# Shaping a nanobody against RlmB

Our target is RlmB from Micrococcales, a methyltransferase that modifies a guanosine ribose in 23S ribosomal RNA. The site is a mostly helical surface, bordered by loops.

Here is the target: MPELTITSPSNPRLKHVNALRRRRERDNSGLTLIDGFEELSLAIHAGVHPRTLFWCPELMAPEATSIVSDARATGAETIRLSRNAFEKIAYREGPDGVLAIVPGLHRNLTDLHPTNTTFTLIAQAVEKPGNLGAMLRTCDAAGVDAFIAADPVTDWGNPNLIRSSKGTVFSVPVAADPTEATLEWITENNIALIATTPDTDTLHTDIDYTGPIAIAVGTEKTGLDQRMLAAATHRVRIPMHGHANSLNVSTSAAIVIYEAVRQRAATH

And here is our starting nanobody: QLQLVESGGGLVQAGGSLRLSCTASGSVDLWGWFRQGPGKEREFVAYIIVEVGYTYYADSVKGRFTISRDNAKNTLYLQMNSLKSEDTAVYYCAAARASRDWRFVWGKGTRVTVSS

The two are predicted to dock like this:
Amino acid sequence: MPELTITSPSNPRLKHVNALRRRRERDNSGLTLIDGFEELSLAIHAGVHPRTLFWCPELMAPEATSIVSDARATGAETIRLSRNAFEKIAYREGPDGVLAIVPGLHRNLTDLHPTNTTFTLIAQAVEKPGNLGAMLRTCDAAGVDAFIAADPVTDWGNPNLIRSSKGTVFSVPVAADPTEATLEWITENNIALIATTPDTDTLHTDIDYTGPIAIAVGTEKTGLDQRMLAAATHRVRIPMHGHANSLNVSTSAAIVIYEAVRQRAATH
Amino acid sequence: QLQLVESGGGLVQAGGSLRLSCTASGSVDLWGWFRQGPGKEREFVAYIIVEVGYTYYADSVKGRFTISRDNAKNTLYLQMNSLKSEDTAVYYCAAARASRDWRFVWGKGTRVTVSS
């Protein structure tokens, strides 16, 4: 079948793309957006089958054009866009000419497969897609093997989250579930829960990270709630020397994650 | 394969200063110094988390040692001030890079001897 080409920014097919920026439309359709070559490439390598690929040769690097054939091989419809049409649906600064409609990310705790070396991050009630995206990049870099959003405010399929993660949401096993279910999962799998809080004398370096662990971070405003704190095997604090009374949540997660990496690396 | 090359060790009098260097052949995510004194186990000295610039020091060196990086030269430094005889050790550079394998790559070490 011949490939559709769209040159008009007012074409109705582009209206559907823009609708998927809203969570209600993603939830109703079971679809989301990926804006970017790198992000879509990771998704396809992780076994995602795009529904529709919009591509704009005017914006694409020549070496990126293989993604069009890759998407077709998964069964995707491919639609060629003029620059003006593509810019109507692009939501990132500096679009690279690749945007896809893909199945939504509906992942929960039953999709995770913990082991006796499990290394997990839990973020409770974190609101900002940018913070979850940054923590995903840290998880990917550090070899965290599960990232659980407990009582999440945003969804794993949020296009801004996918973008800020650089597509690592497709390479790091993720789950979204209530806090109670997350704590049950921790108990069932004999995982040590390490809760971050300023309200303890135990430093983040004072405990043993070398067994199966889950590191929990909360919101910057309220931290972890009492359910998480009461269930913790250890409560740990990052020492602060400046005039600021807290760190950004993604920075806090990185510090504790890399202390765990330091300890785990040292046992080899 | 990532390689680490240390330099800057030597003999120094107590109260003196020395700067150690470690050059990496590739990118690293967690980078630091360990040391092994005579008849002792290898112990942590300091590390830096490259992504966020966070530094952390063992209590025994806090306030006397400073870890830093030169990104252009891909080189890690350990500035050691107010040296004590108990700082005598072989100092090892260690790094972990972005992977799901938590194994440190180790340098061969550089000897620091602090005399009274």
């Amino acid at each position: 079948m011949p490939e559709l080409t769209i040159t008009s920014p007012s074409n109705p097919r582009l209206k559907h793309v823009n609708a998927l920026r809203r969570r209600r439309e993603r939830d109703n359709s079971g679809l989301t957006l990926i804006d970017g070559f790198e992000e879509l490439s990771l998704a396809i390598h992780a076994g995602v089958h795009p529904r529709t690929l919009f591509w704009c040769p005017e914006l694409m690097a020549p070496e990126a054009t293989s993604i069009v054939s890759d998407a077709r091989a998964t069964g995707a419809e491919t639609i060629r866009l003029s620059r003006n049409a593509f810019e109507k649906i692009a939501y990132r600064e500096g679009p690279d000419g690749v945007l896809a409609i893909v199945p939504g990310l509906h992942r929960n705790l039953t999709d995770l497969h913990p082991t006796n070396t499990t290394f997990t991050l839990i973020a409770q009630a974190v609101e900002k897609p940018g913070n979850l995206g940054a923590m995903l990049r840290t998880c990917d870099a550090a070899g965290v093997d599960a990232f659980i959003a407990a009582d999440p405010v945003t969804d794993w399929g949020n296009p801004n989250l996918i973008r800020s993660s650089k597509g690592t949401v497709f390479s790091v096993p993720v789950a979204a579930d209530p806090t109670e279910a997350t704590l049950e999962w921790i108990t069932e799998n004999n995982i040590a829960l390490i809760a971050t809080t300023p309200d303890t004398d135990t430093l983040h370096t004072d405990i043993d990270y070398t067994g199966p662990i889950a590191i929990a971070v909360g919101t910057e405003k309220t931290g972890l709630d009492q359910r998480m704190l009461a269930a913790a095997t250890h409560r740990v604090r990052i020492p602060m020397h400046g005039h600021a009374n807290s760190l950004n949540v993604s920075t806090s997660a990185a510090i504790v994650i890399y202390e765990a990496v330091r300890q785990r690396a040292a046992t080899h | 394969q990532l390689q680490l090359v240390e330099s800057g060790g030597g003999l120094v009098q107590a109260g003196g200063s020395l700067r150690l260097s470690c050059t990496a052949s590739g990118s690293v995510d967690l980078w630091g110094w360990f040391r092994q004194g005579p008849g002792k186990e290898r112990e942590f000295v300091a590390y830096i988390i490259v992504e966020v610039g966070y530094t952390y020091y063992a209590d025994s060196v806090k306030g006397r040692f400073t870890i830093s990086r030169d990104n252009a030269k891909n080189t890690l430094y350990l500035q050691m001030n107010s040296l004590k005889s108990e700082d005598t050790a072989v100092y090892y550079c260690a790094a972990a890079r972005a992977s799901r394998d938590w194994r440190f790559v180790w340098g061969k070490g550089t000897r620091v001897t602090v005399s009274s």

Every structure and outcome here is computed; none comes from an experiment. Residues are numbered sequentially along each chain, without an antibody numbering scheme. All swaps are in the binder, and we compare each variant with the best so far, the working design.

## Leu30Trp + Tyr54Leu + Phe104Tyr

Predicted affinity for the Leu30Trp + Tyr54Leu + Phe104Tyr variant goes down sharply. Originally, Leu30 rests against target Val261 and Arg262, Tyr54 against target Ile238 and Ile255, and Phe104 against target Arg262, Ala265 and Ala266. The variant cannot be placed reliably, so crowding by tryptophan is only one possibility. We keep the starting design.

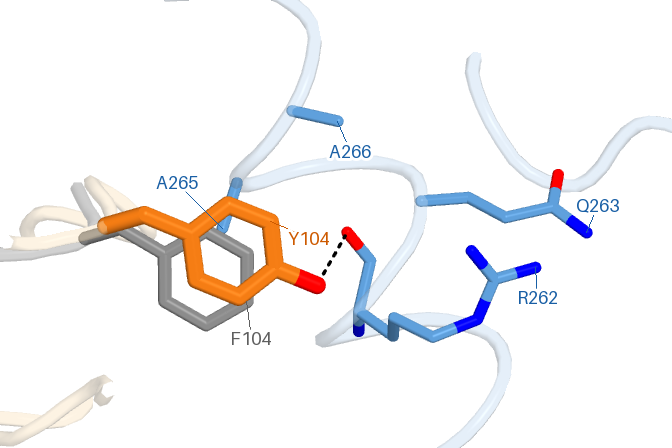
Phe104Tyr is shown near target Arg262, Ala265 and Ala266, with the old side chain gray, the new one orange and target residues blue. Here and below, any dashes link polar atoms that lie close in one sampled model; the text counts only contacts that most of the models share.

## Ile49Trp + Tyr54Val + Phe104Tyr

With Ile49Trp + Tyr54Val + Phe104Tyr, the binder's modelled affinity falls steeply. Ile49 normally fits against target Ile255 and Tyr258. Tryptophan may be too bulky there, and valine too short to replace Tyr54, but we have no trustworthy pose to check.

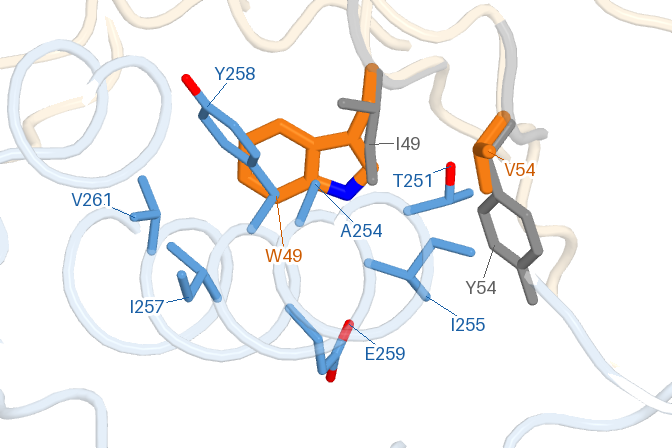
Ile49Trp + Tyr54Val is laid onto the earlier pose, near target Ile255 and Tyr258.

## Leu30Phe + Glu51Leu + Tyr54Met

For the Leu30Phe + Glu51Leu + Tyr54Met variant, the computed strength of binding shrinks greatly. Glu51 hydrogen-bonds to target Thr138, which leucine's side chain cannot do. That may matter, though two packing residues also change and the new contacts are uncertain.

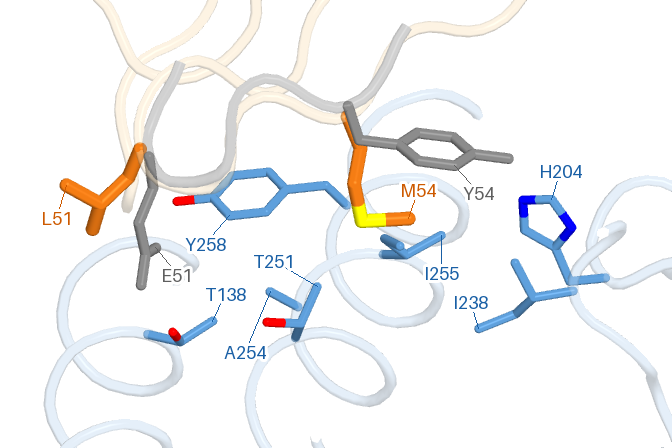
Glu51Leu + Tyr54Met is overlaid on the earlier pose, beside target Thr138, Ile238 and Ile255.

## Tyr54Leu + Tyr56Thr + Phe104Asp

For Tyr54Leu + Tyr56Thr + Phe104Asp, predicted binding is much lower. Tyr56 lies against target His204 and Thr205, hydrogen-bonding to the latter. Threonine probably cannot reach that far, and aspartate puts a charge where Phe104 meets the target's alanines. No dependable pose emerges to settle the matter.

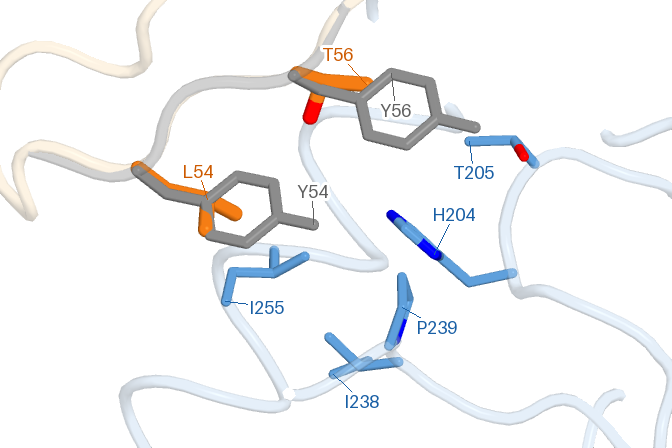
Tyr54Leu + Tyr56Thr is superimposed on the earlier pose, near target His204, Thr205, Ile238 and Ile255.

## Ala96Val + Trp102Lys

Our model suggests that Ala96Val + Trp102Lys enhances recognition of the target. Ala96 has no lasting contact, whereas the larger valine reaches target Val261. Trp102 spreads over target Phe119, Val261, Arg264 and Ala265 and hydrogen-bonds to the Ala142 backbone. Lysine instead touches target Ala142 and bonds to the Ala141 backbone.

Binder Ala98 and Arg100 also lose their packing, so the contacts do not readily explain the gain, and we cannot credit either swap alone. Both enter the working design.

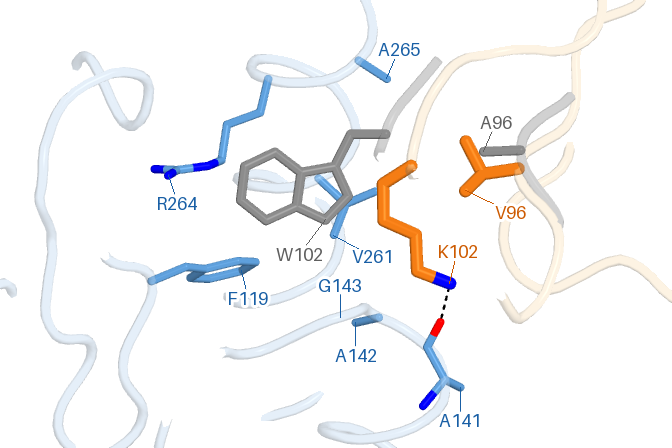
Ala96Val + Trp102Lys appears with target Phe119, Ala141, Ala142 and Val261.

## Phe104Leu

Predicted affinity for the Phe104Leu variant goes down. Leucine still meets target Ala265 and Ala266 but no longer touches Arg262. A flat ring can lie along an arginine side chain, and losing that contact seems to outweigh new packing between binder Glu51 and target Thr138. Phenylalanine stays.

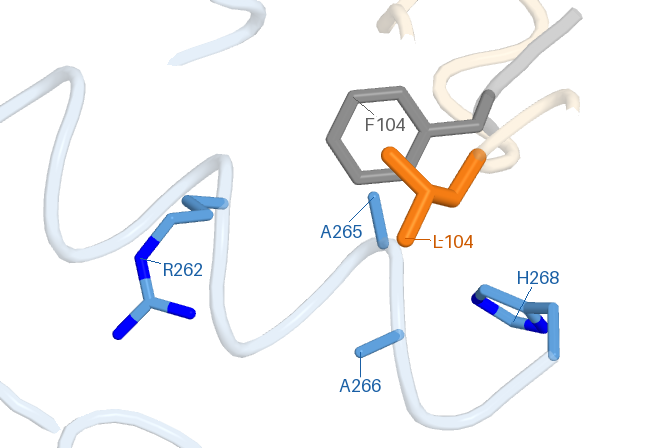
Phe104Leu is shown with target Arg262, Ala265 and Ala266.

## Val52Ile

With Val52Ile, modelled affinity holds roughly steady. The longer side chain trades target Thr251 for Ile255, apparently an even exchange, and we keep valine.

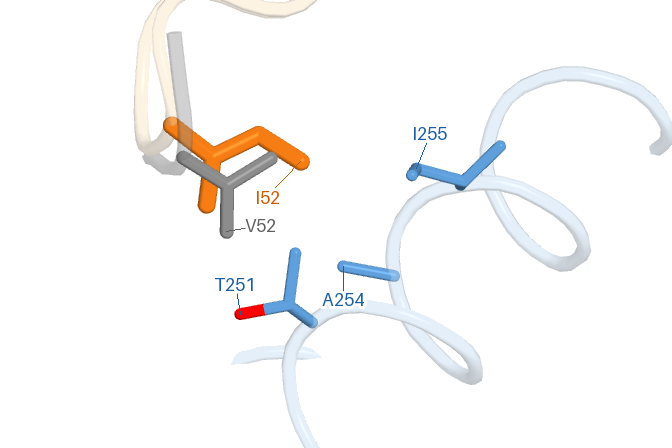
Val52Ile appears beside target Thr251, Ala254 and Ile255.

## Leu30Ile + Tyr47Lys + Phe104Leu

For the Leu30Ile + Tyr47Lys + Phe104Leu variant, the expected strength of binding shrinks drastically. All three original residues lean on target Arg262, and Tyr47 also hydrogen-bonds to target Glu259. Lysine could suit that glutamate but may be repelled by the arginine; the pose is too uncertain to tell.

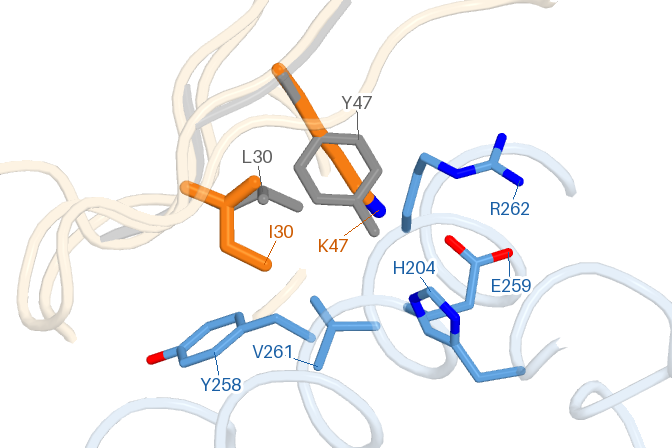
Leu30Ile + Tyr47Lys is laid onto the earlier pose, near target Glu259 and Arg262.

## Leu30Arg + Tyr47Arg + Arg103Ser

For Leu30Arg + Tyr47Arg + Arg103Ser, computed binding is far lower. Positive charges replace two neighbors of target Arg262, while serine replaces the long side chain touching target His268. Repulsion is plausible, although again we have no reliable pose.

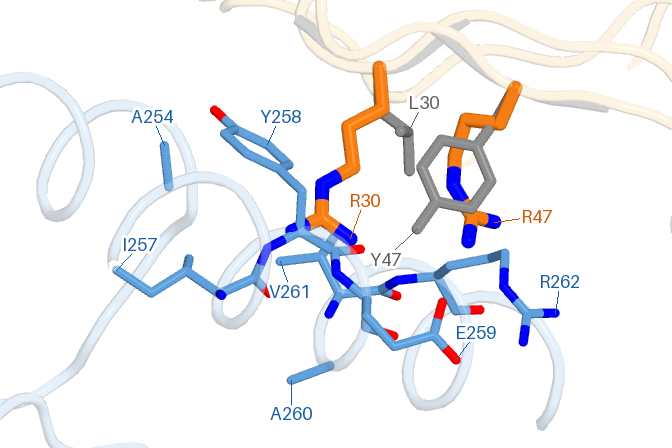
Leu30Arg + Tyr47Arg is overlaid on the earlier pose, beside target Tyr258, Glu259 and Arg262.

## Ser99Arg

Our model suggests that Ser99Arg improves recognition of the target. Serine only grazes target Ala141. Arginine settles against target Asp140 and Ala141 and forms a salt bridge with the aspartate, while its backbone hydrogen-bonds to the alanine's.

Elsewhere, binder Glu51 and Ala98 gain packing against target Thr138 and Ala142, respectively, and binder Lys102 loses its hydrogen bond. The new charge pair probably helps, and Arg99 joins the working design.

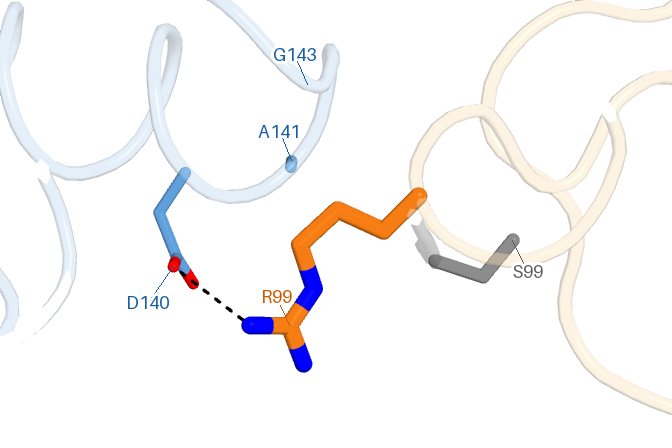
Ser99Arg is shown with target Asp140, Ala141 and Gly143.

## Ile49Leu + Phe104Arg

Predicted affinity for the Ile49Leu + Phe104Arg variant goes down a long way. Leucine changes the shape presented to target Ile255 and Tyr258, and arginine replaces the ring beside target Arg262. Like charges may clash, but without a credible pose either swap could be responsible.

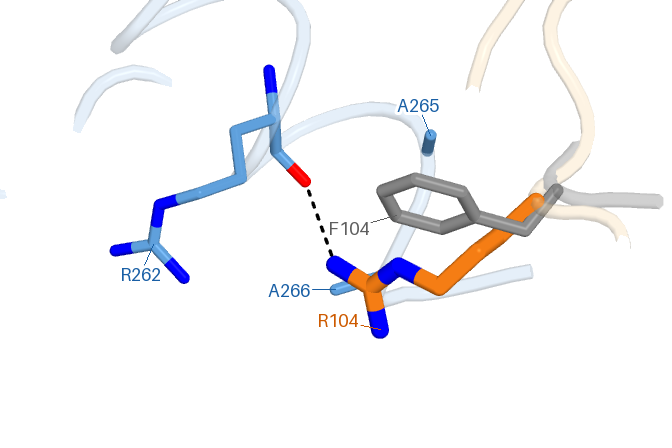
Phe104Arg appears near target Arg262, Ala265 and Ala266.

## Val52Ile, alongside Arg99

When Val52Ile is applied to the updated working design, modelled affinity holds about steady. Contact moves from target Thr251 to Ala254 and Ile255, nonpolar partners that suit isoleucine but bring no clear benefit. Valine stays.

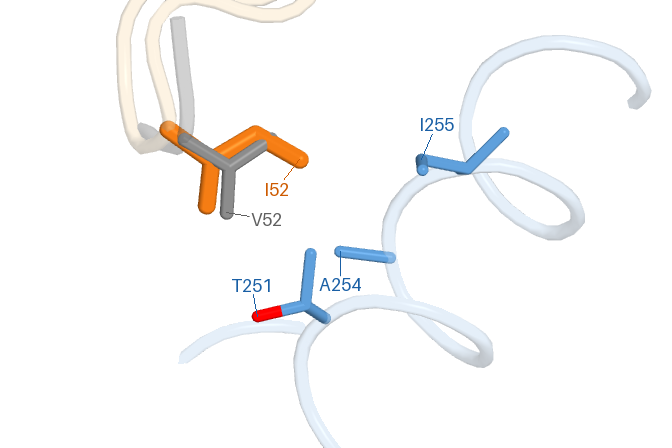
Val52Ile is drawn with target Thr251, Ala254 and Ile255.

## Val52His + Arg103His

For the Val52His + Arg103His variant, the computed strength of binding shrinks severely. His52 keeps target Thr251 and adds Ala254, and His103 still touches target His268. However, binder Glu51 loses both its hydrogen bond and its packing with target Thr138. Perhaps the neighboring histidine displaces it, though losing the charge of Arg103 may also count.

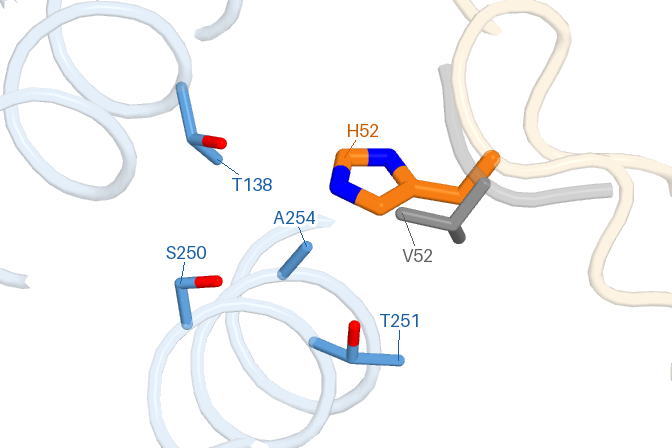
Val52His is shown near target Thr138, Thr251 and Ala254.

## Val52Ile + Arg97Lys + Arg100Val

For Val52Ile + Arg97Lys + Arg100Val, predicted binding is higher. Ile52 again exchanges target Thr251 for Ala254 and Ile255, while binder positions 97 and 100 make no persistent contact before or after.

Other contacts do appear. Binder Lys102 gains a salt bridge with target Asp145 and a hydrogen bond to the Gly143 backbone, and binder Phe104 bonds backbone to backbone with target Ala265. Since Val52Ile alone changes little, the other swaps may help by repositioning the binder's loop. We keep all three.

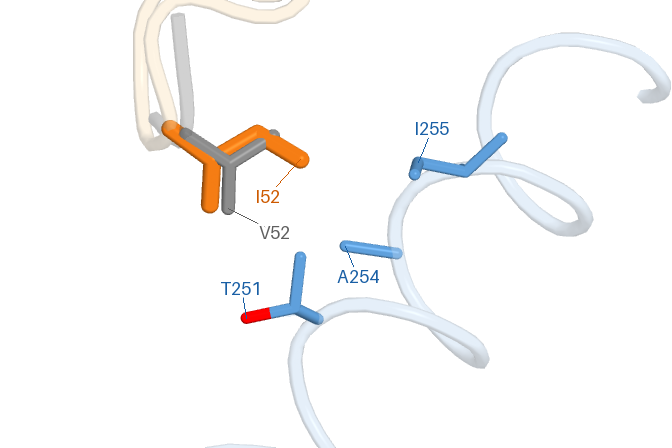
Val52Ile appears with target Thr251, Ala254 and Ile255.

## Val52Ile + Ala96Val + Arg97Lys + Ser99Arg + Arg100Val + Trp102Lys

Together, these swaps give our best design, with a confidently modelled interface and far better predicted binding than the start.

Its sequence is: QLQLVESGGGLVQAGGSLRLSCTASGSVDLWGWFRQGPGKEREFVAYIIVEIGYTYYADSVKGRFTISRDNAKNTLYLQMNSLKSEDTAVYYCAAVKARVDKRFVWGKGTRVTVSS

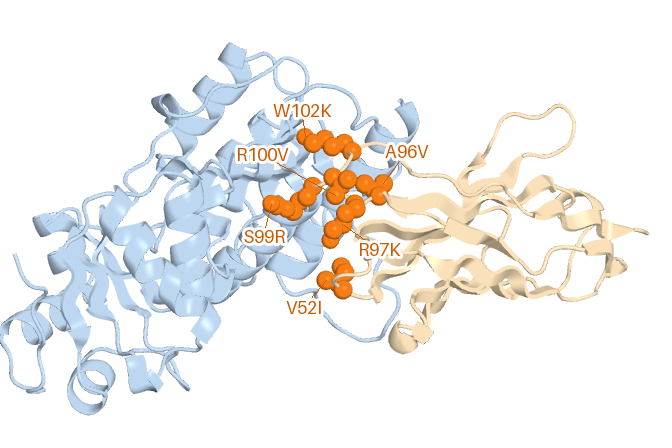
The whole final complex shows the target in pale blue and the binder in pale orange, with side chains changed from the start as orange spheres.

## What this target wants

The predictions favor nonpolar and aromatic side chains against the target's helices. Binder Leu30, Phe44, Tyr47 and Phe104 gather around target Arg262, and at binder position 104, phenylalanine outperforms leucine. Binder Ile49 and Tyr54 cover target Ile255, binder Val96 meets target Val261, and binder position 52 accepts valine or isoleucine.

Around that core, they favor matched polar partners. Binder Tyr47, Glu51 and Tyr56 hydrogen-bond to target Glu259, Thr138 and Thr205, respectively. The binder's long, positive Arg99 and Lys102 reach target Asp140 and Asp145, with the clearest evidence for Arg99.

The predictions discourage placing positive charge beside target Arg262, disturbing binder Glu51, or replacing several core residues at once. Those warnings come from combined swaps, so the cost of most individual changes remains uncertain.